# Designing an antibody Fv against a bacterial cupin protein

The target was a bacterial cupin domain-containing protein, possibly one domain of a longer chain. Its binding site consisted mostly of strands and loops.

Target: MGVAHAVAGKAVKLLLSESELGQAKTTALVKTSNFETMRLCVHEGQEIPAHKTKGPITVQCLQGKVVFTVGEVNNEMTPGDWLYLEGDQLHSLKGVEDSALLLTIVFTQTTVD

Starting Fv: VH: EVQLVESGGGLVQPGGSLRLSCAASGLTFSDYDMRWVRQAPGKGLEWVSLIYGKSRTDYADSVKGRFIISRHNSKNILYLQMNSLRAEDTAVYFCARFVNESLEFVWGQGTAVTVSA VL: DIQLTQSPSFLSASVGDRVTITCRASQGISLWLAWYQQKPGRAPKLLIYAADTLQSGVPSRFSGSGSGTVFTLTISSLQPEDFATYYCQQFFNPPYTFGQGTKLEIK

The predicted pose of the binder on its target:
Amino acid sequence: MGVAHAVAGKAVKLLLSESELGQAKTTALVKTSNFETMRLCVHEGQEIPAHKTKGPITVQCLQGKVVFTVGEVNNEMTPGDWLYLEGDQLHSLKGVEDSALLLTIVFTQTTVD
Amino acid sequence: EVQLVESGGGLVQPGGSLRLSCAASGLTFSDYDMRWVRQAPGKGLEWVSLIYGKSRTDYADSVKGRFIISRHNSKNILYLQMNSLRAEDTAVYFCARFVNESLEFVWGQGTAVTVSA
Amino acid sequence: DIQLTQSPSFLSASVGDRVTITCRASQGISLWLAWYQQKPGRAPKLLIYAADTLQSGVPSRFSGSGSGTVFTLTISSLQPEDFATYYCQQFFNPPYTFGQGTKLEIK
Repeated sequence: MGVAHAVAGKAVKLLLSESELGQAKTTALVKTSNFETMRLCVHEGQEIPAHKTKGPITVQCLQGKVVFTVGEVNNEMTPGDWLYLEGDQLHSLKGVEDSALLLTIVFTQTTVD
Repeated sequence: EVQLVESGGGLVQPGGSLRLSCAASGLTFSDYDMRWVRQAPGKGLEWVSLIYGKSRTDYADSVKGRFIISRHNSKNILYLQMNSLRAEDTAVYFCARFVNESLEFVWGQGTAVTVSA
Repeated sequence: DIQLTQSPSFLSASVGDRVTITCRASQGISLWLAWYQQKPGRAPKLLIYAADTLQSGVPSRFSGSGSGTVFTLTISSLQPEDFATYYCQQFFNPPYTFGQGTKLEIK
């Protein structure tokens, strides 16, 4: 069964075979009121343009290699590398090879609904 | 400053072929993510095709198997080979890309393609 | 394919009005939505990327919000130059589809 949405308390396999990675699409895993997590697939040469989020994010490289750029700083990420950003920080990504990353977006809590 | 200029549009009969070009300037040579978008007269925008990396391409279902996106990186030219053209392919065709250095999406001015008997 | 549906398709408004345009995706696309402005005979202009990131040179009266399946573009005080057609586009997965457009006309 493919991963369309994670079930609370049930483990999800995130790693892909080499052939699966080349064909993979970005998959949302879970979105709650507090955070959202996805397996982000960035293929070789694929670009995610500069953007920001209101809340902080974490990024873990699972497979492949990407360049994660914050301002003028380029971060080459390979499997096992992890990075976080505070909210409102511009960042972008480019795939150096077919890559999968675990992205978590934390939502800023407010006292107003 | 990044500029994109499309060319190669014109009048063509159904079943014919046409090759569009998009010349890029103000770019450092590399394998940039590039795309084609079209707009039929009086209609909305339609994504057509994407090229990125060395050989990866994607197409809208309406053109898959008939259109071929390609590029010549040393010349900074993007191409769209359009085969088996149909009346519904009549549109203005734009090339586009996002430029991280200037935080903008750069579009060409478009080139018109008319498919009619 | 991910379908984007804009509402309304047509909007008539006066200078100074607050205008809201909605884009609804057929599946969750997280924050991967852009908004464009297009005037007749012109190429589209990117206003907002990633749901709420305002692009350089775009007036602050434009703002975006939303995540998941429902997104809004808001113009807080409409100006004469804002009469145009507005499109959303998703960047979650190819094909990177557009909404059908919203034409904003002077009342």

Every structure and binding outcome here was computed rather than measured. H: and L: mark the binder's heavy and light chains, target residues have no prefix, and numbering is sequential along each chain. Each trial was built on and compared with the running best, initially the starting Fv.

## Trial 1: H:Arg97→Tyr + H:Leu103→Lys

In CDR-H3, H:Arg97 formed a salt bridge with Glu47, and H:Leu103 grazed Ala50 and Leu90. With both mutated, the predicted verdict was severe impairment. No reliable pose emerged, perhaps partly because tyrosine cannot balance Glu47's charge.

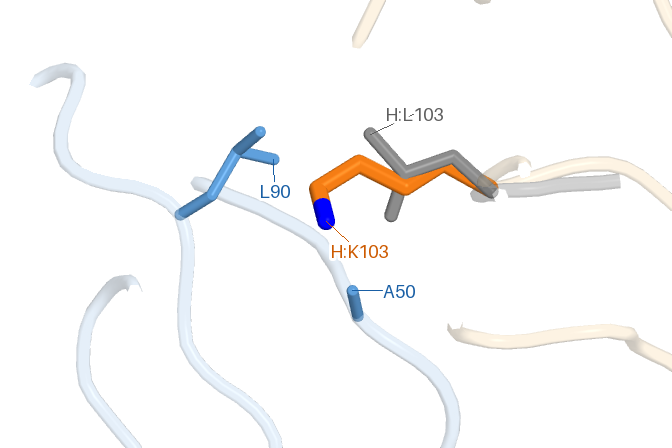
H:Leu103→Lys beside Ala50 and Leu90, with the old side chain gray, the new one orange and target residues blue. These views use one predicted model apiece and draw its polar contacts as dashes; the text goes by what most predictions agree on, which may be fewer bonds.

## Trial 2: L:Asp52→Glu + L:Tyr96→Ile

L:Asp52 (CDR-L2) brushed Lys52 and Lys54, while L:Tyr96 (CDR-L3) hydrogen-bonded to Gln46. The change seemed to hurt predicted binding. The longer glutamate bonded to Lys54's backbone, but isoleucine made no lasting contact. Losing the aromatic side chain may have outweighed the gain.

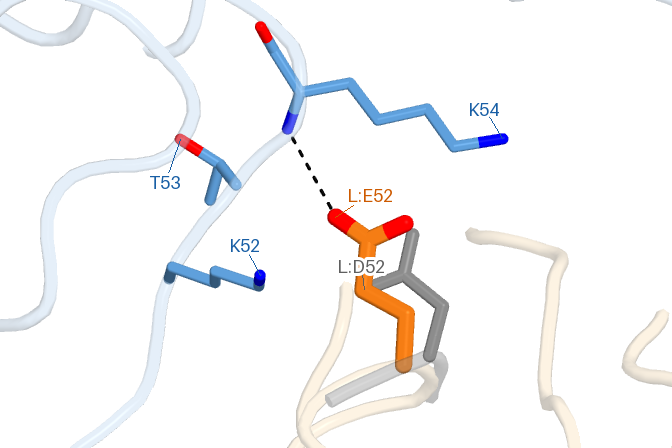
L:Asp52→Glu beside Lys52, Thr53 and Lys54.

## Trial 3: H:Gly53→Arg + L:Ser30→Leu

H:Gly53 (CDR-H2) lightly touched Glu44 and Gly45, and L:Ser30 (CDR-L1) hydrogen-bonded to Glu36. This pair was expected to weaken the complex greatly. Arginine met Gly45 but approached Lys94, a likely repulsion. Leucine traded the hydrogen bond for packing against Glu36, Met38 and Ile105.

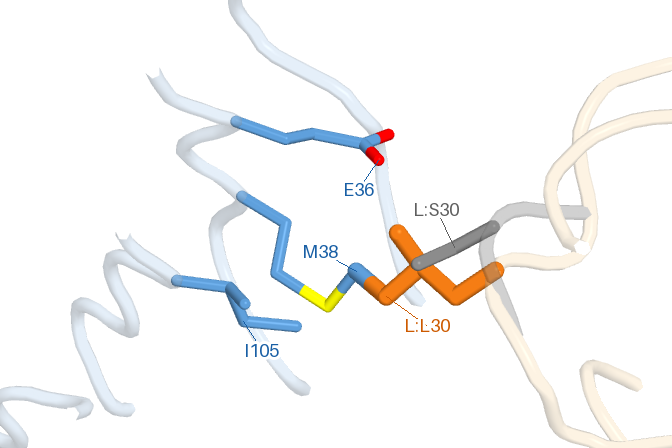
L:Ser30→Leu beside Glu36, Met38 and Ile105.

## Trial 4: H:Asp33→Lys + H:Arg97→Lys

H:Asp33 (CDR-H1) lay against the like-charged Glu47, H:Arg97's salt-bridge partner. With two lysines introduced, predicted binding was far worse. The model found no dependable pose, suggesting that positive charge alone did not satisfy Glu47.

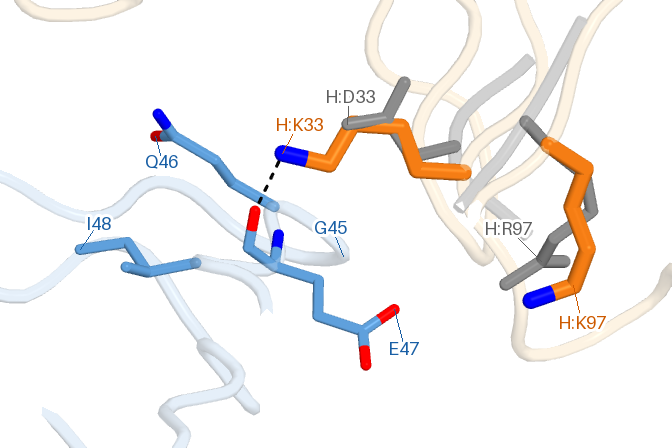
H:Asp33→Lys + H:Arg97→Lys beside Gly45 through Ile48.

## Trial 5: H:Ser30→Tyr + H:Arg56→Gln + L:Phe92→Glu + L:Pro94→Ile

H:Ser30 (CDR-H1) had no stable contact, whereas H:Arg56 (CDR-H2) engaged Gly22, His43 and Asp98. In CDR-L3, L:Phe92 touched Thr26 and L:Pro94's backbone bonded to Lys25. The changes seemed to hurt modelled binding badly. The pose was uncertain, and no single mutation could be blamed.

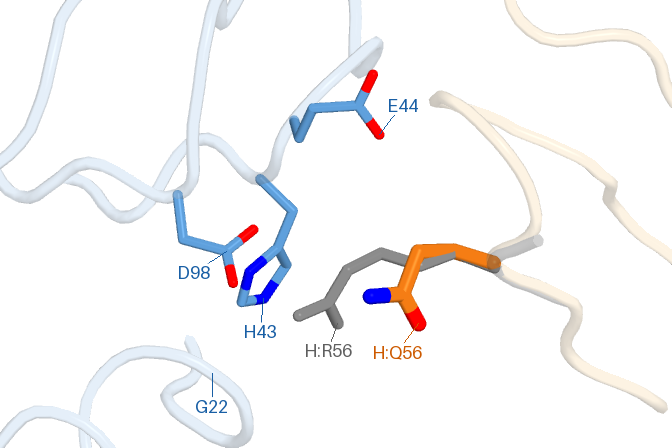
H:Arg56→Gln, overlaid on the earlier design's pose, beside Gly22, His43 and Asp98.

## Trial 6: H:Asp33→Ser + L:Tyr49→Asp

H:Asp33 faced Glu47, and framework residue L:Tyr49 rested on Pro49 and His51. The pair was expected to leave binding about unchanged and was not kept. Serine hydrogen-bonded to Glu47, but aspartate only skimmed Pro49 and Ala50. Lost contacts may have offset the relief from repulsion.

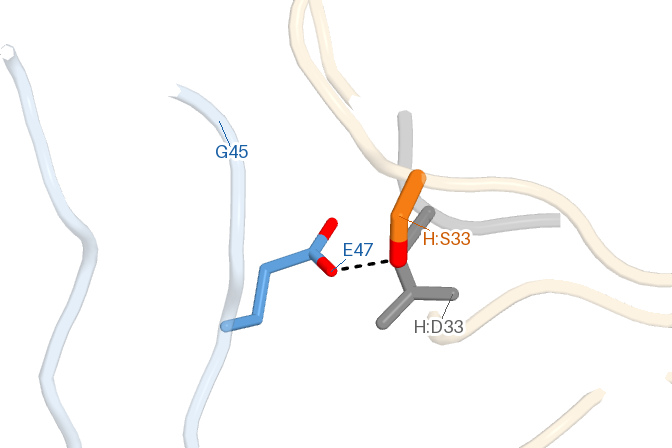
H:Asp33→Ser beside Gly45 and Glu47.

## Trial 7: L:Thr53→Asn + L:Tyr96→Phe

L:Thr53 (CDR-L2) hydrogen-bonded to Lys52's backbone, and L:Tyr96 to Gln46. The predicted verdict was improvement, making this the running best. Asparagine kept the backbone bond and added packing on His51. Phenylalanine lost the Gln46 bond, which therefore seemed dispensable.

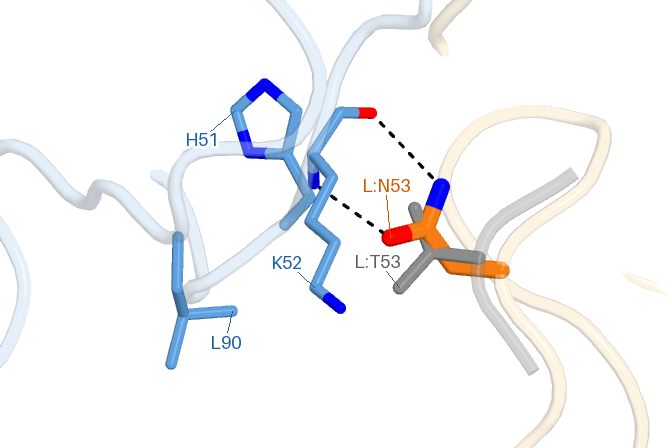
L:Thr53→Asn beside His51, Lys52 and Leu90.

## Trial 8: H:Tyr52→Leu + H:Arg56→Ser + H:Phe98→Trp + L:Leu31→Asp

H:Tyr52 (CDR-H2) contacted His43 and Gln46, H:Arg56 bonded to Gly22 and His43, H:Phe98 (CDR-H3) covered Pro49, and L:Leu31 (CDR-L1) grazed Thr53 and Ile105. The changes appeared to hurt predicted binding severely. No trustworthy pose remained, possibly because two partners of His43 were replaced together.

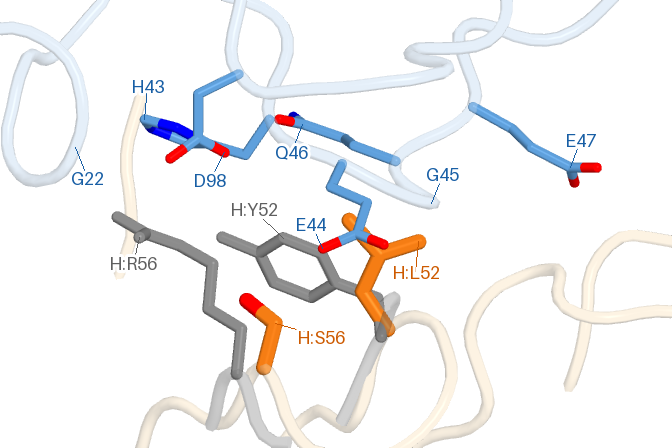
H:Tyr52→Leu + H:Arg56→Ser, overlaid on the earlier design's pose, beside Gly22, His43, Gln46 and Asp98.

## Trial 9: H:Tyr52→Asp + L:Leu31→Phe

H:Tyr52 leaned on His43 and Gln46, while L:Leu31 scarcely reached the target. These mutations were expected to weaken the complex sharply. The binder could not be placed reliably, and aspartate may have been unwelcome near Glu44 and Glu47.

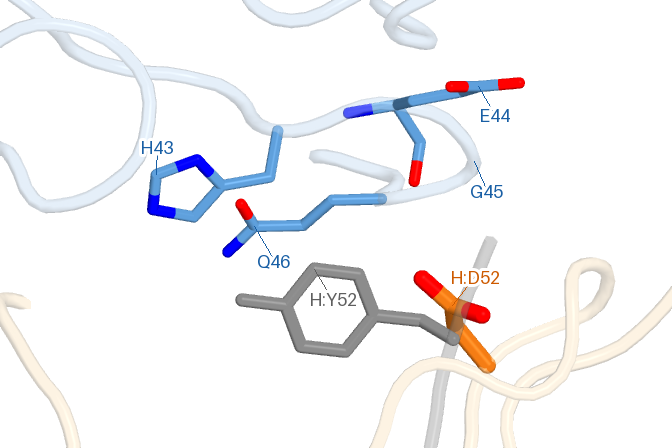
H:Tyr52→Asp beside His43 through Gln46.

## Trial 10: H:Asn100→Leu + L:Ser30→Leu

H:Asn100 (CDR-H3) hydrogen-bonded to Ala50's backbone, and L:Ser30 to Glu36. With two leucines introduced, the computed verdict was a large impairment. No credible pose formed, plausibly because leucine side chains can supply neither bond.

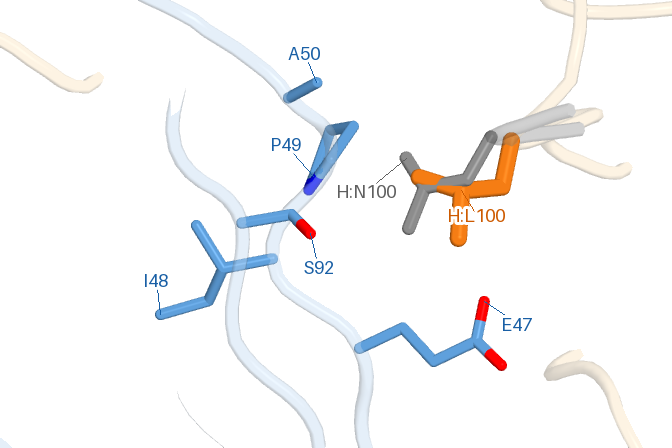
H:Asn100→Leu beside Glu47 through Ala50 and Ser92.

## Trial 11: H:Asp31→Asn + H:Asp33→Glu + H:Phe98→Tyr + L:Trp32→Phe

Both CDR-H1 aspartates made only glancing contact around Gly45. H:Phe98 covered Pro49, and L:Trp32 (CDR-L1) lay against Ile48 and His51. The changes seemed to help predicted binding and were carried forward. CDR-H1's new residues remained loosely engaged, but tyrosine added a hydrogen bond to Ala50's backbone and phenylalanine settled against Met38 and Leu40. Either could have contributed.

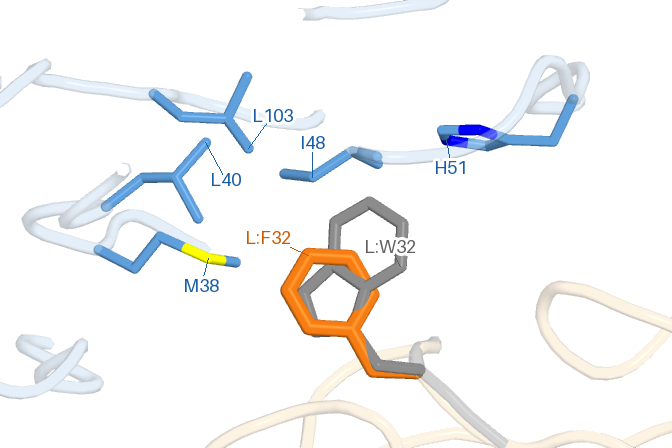
L:Trp32→Phe beside Met38, Leu40, Ile48 and His51.

## Trial 12: H:Tyr52→Leu + H:Phe105→Lys + L:Phe32→His + L:Tyr49→Phe

H:Tyr52 touched His43, Gly45 and Gln46, while L:Phe32 met Met38 and Leu40. H:Phe105 (CDR-H3) and L:Tyr49 both contacted Pro49. This set was expected to weaken the complex greatly. The pose was unresolved, and polar replacements may have suited the nonpolar patches poorly.

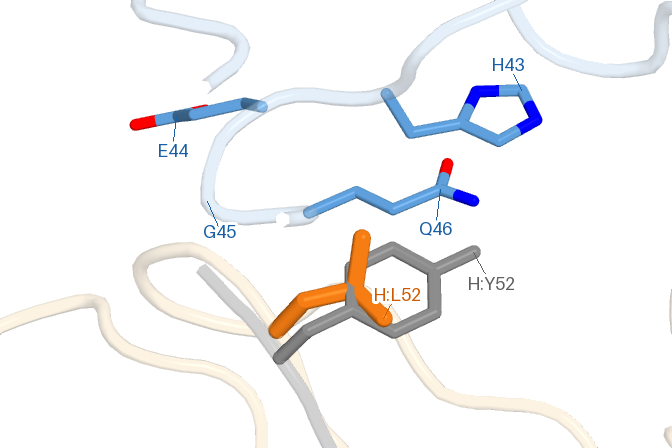
H:Tyr52→Leu beside His43 through Gln46.

## Trial 13: H:Tyr32→Lys + L:Tyr49→Met

H:Tyr32 (CDR-H1) rested on Glu47, and L:Tyr49 on Pro49 and His51. With both replaced, predicted binding improved, giving a new running best. Lysine formed a salt bridge with Glu47 despite nearby Lys94. Methionine stayed on Pro49, now joined by L:Phe91. Charge pairing, nonpolar packing or both may have helped.

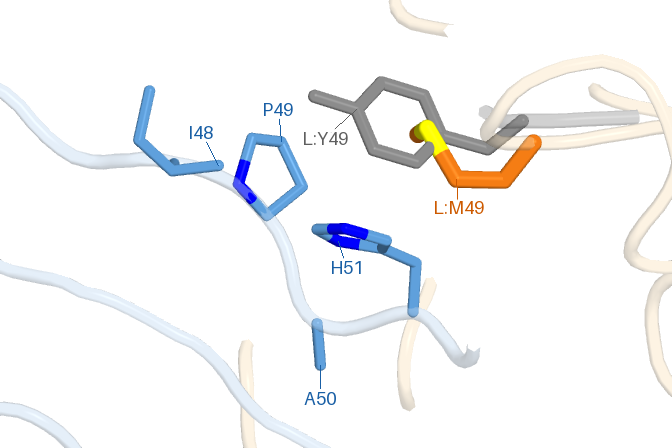
L:Tyr49→Met beside Ile48 through His51.

## Trial 14: H:Phe29→Ile + H:Tyr52→Thr

H:Phe29 (CDR-H1) had no persistent contact, while H:Tyr52 lay across His43, Gly45 and Gln46. The change seemed to help modelled binding and entered the running best. Isoleucine stayed off the target. Threonine hydrogen-bonded to Glu44's backbone while still touching Gly45 and Gln46. H:Asn31 and H:Glu33 gained bonds to Lys94 and Glu47 respectively, although H:Lys32 lost its salt bridge. The smaller threonine may have allowed a closer fit.

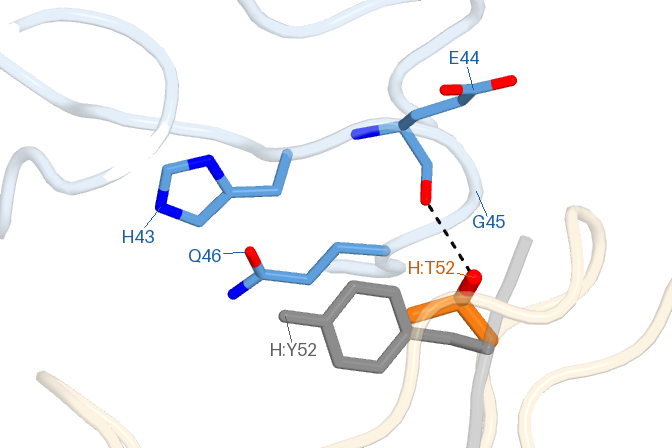
H:Tyr52→Thr beside His43 through Gln46.

## Trial 15: L:Phe92→Met + L:Pro94→Val

L:Phe92 covered Thr26 and Thr27, and L:Pro94 brushed Lys25. The pair was expected to leave binding roughly unchanged and was not kept. Methionine retained the Thr26 contact and valine's backbone bonded to Lys25, suggesting tolerance of nonpolar exchanges here.

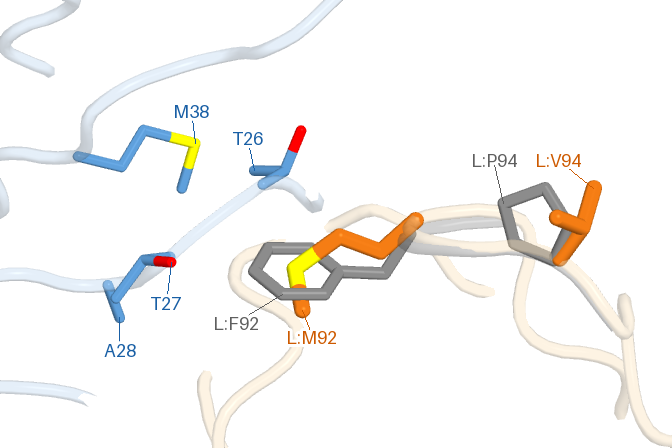
L:Phe92→Met + L:Pro94→Val beside Thr26, Thr27, Ala28 and Met38.

## Trial 16: L:Phe91→Arg + L:Asn93→Ser

In CDR-L3, L:Phe91 contacted Pro49, while L:Asn93 touched Lys25 and hydrogen-bonded to Thr26's backbone. The predicted verdict was impairment. Arginine hardly reached Pro49, serine kept only Lys25, and H:Arg97's salt bridge disappeared. Any of these losses could have mattered.

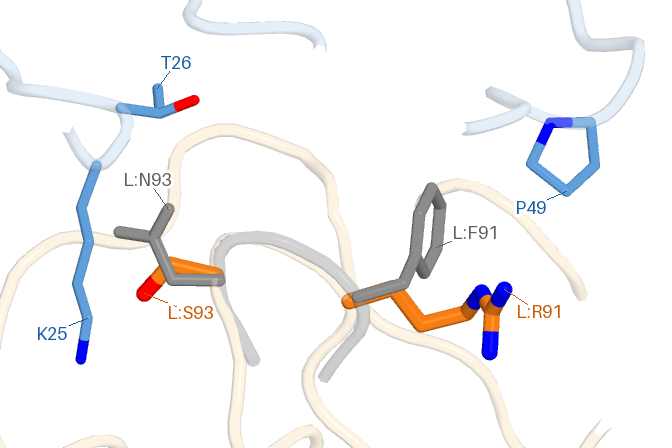
L:Phe91→Arg + L:Asn93→Ser beside Lys25, Thr26 and Pro49.

## Trial 17: H:Thr52→Tyr + L:Asn53→Thr

H:Thr52 and L:Asn53 hydrogen-bonded to the backbones of Glu44 and Lys52 respectively. Restoring the starting residues seemed to hurt predicted binding. L:Thr53 kept its bond, but tyrosine lost the Glu44 bond while regaining His43, and H:Gly53 and H:Lys54 lost contacts. The bulky ring probably held CDR-H2 away.

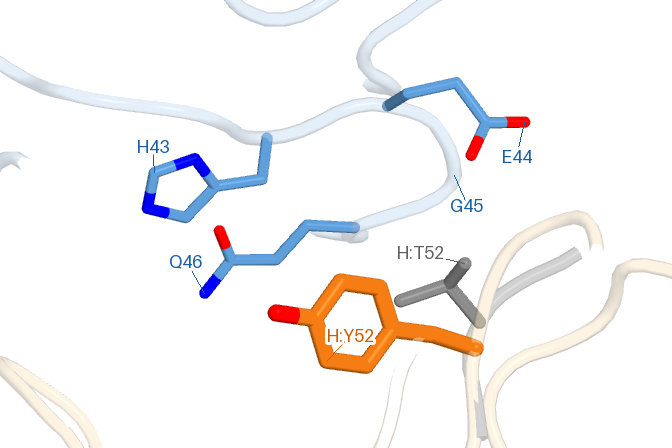
H:Thr52→Tyr beside His43 through Gln46.

## Trial 18: H:Thr52→Ile + H:Tyr98→Ile

H:Thr52 and H:Tyr98 offered hydroxyls to the backbones of Glu44 and Ala50 respectively. The mutations were expected to weaken the complex. The isoleucines still touched Gly45, Gln46 and Pro49 but made neither hydrogen bond, suggesting that packing alone was a poorer substitute.

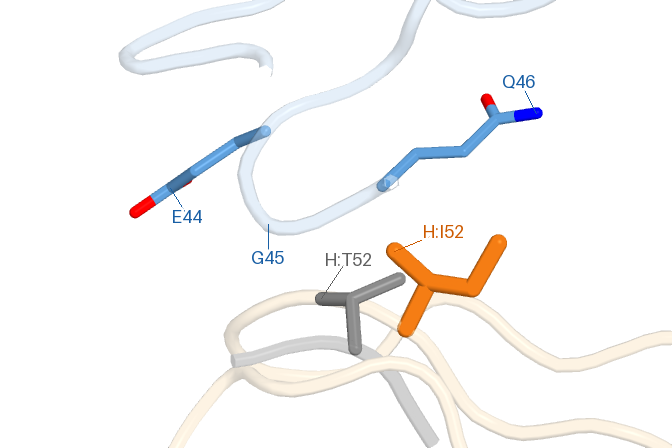
H:Thr52→Ile beside Glu44, Gly45 and Gln46.

## What this target wants from a binder

The overall best came from trial 14 and also carried the mutations of trials 7, 11 and 13. Its predicted binding was far better than the starting Fv's, with a confidently modelled interface.

Final Fv: VH: EVQLVESGGGLVQPGGSLRLSCAASGLTISNKEMRWVRQAPGKGLEWVSLITGKSRTDYADSVKGRFIISRHNSKNILYLQMNSLRAEDTAVYFCARYVNESLEFVWGQGTAVTVSA VL: DIQLTQSPSFLSASVGDRVTITCRASQGISLFLAWYQQKPGRAPKLLIMAADNLQSGVPSRFSGSGSGTVFTLTISSLQPEDFATYYCQQFFNPPFTFGQGTKLEIK

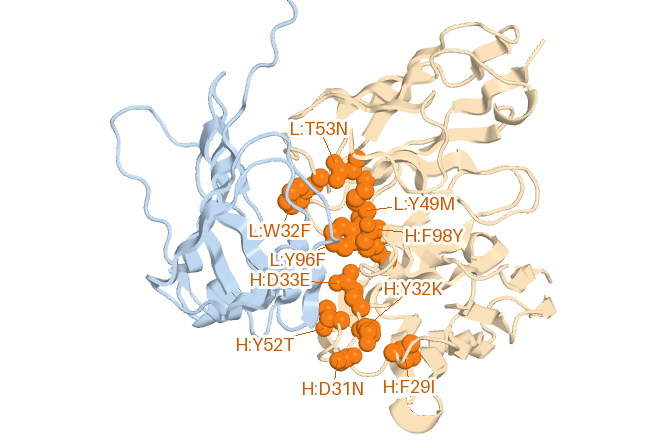
The final complex, with the target pale blue, the binder pale orange and side chains that differ from the start as orange spheres.

Because mutations always came in groups, individual preferences remained inferences. The predictions favored side chains that hydrogen-bond to the target's backbone: a small H:Thr52 at Glu44, H:Tyr98 and H:Asn100 at Ala50, L:Asn53 at Lys52, and L:Asn93 at Thr26. They also favored keeping H:Arg97 opposite Glu47, H:Arg56 near His43 and Asp98, and a small polar L:Ser30 at Glu36. Nonpolar surfaces were best matched by L:Met49, L:Phe91 and H:Tyr98's ring around Pro49, with L:Phe32 against Leu40.

The predictions disfavored combinations that replaced either arginine, exchanged those hydrogen-bonding side chains for purely aliphatic ones, put charges around Pro49, or introduced arginine at H:Gly53 near Lys94.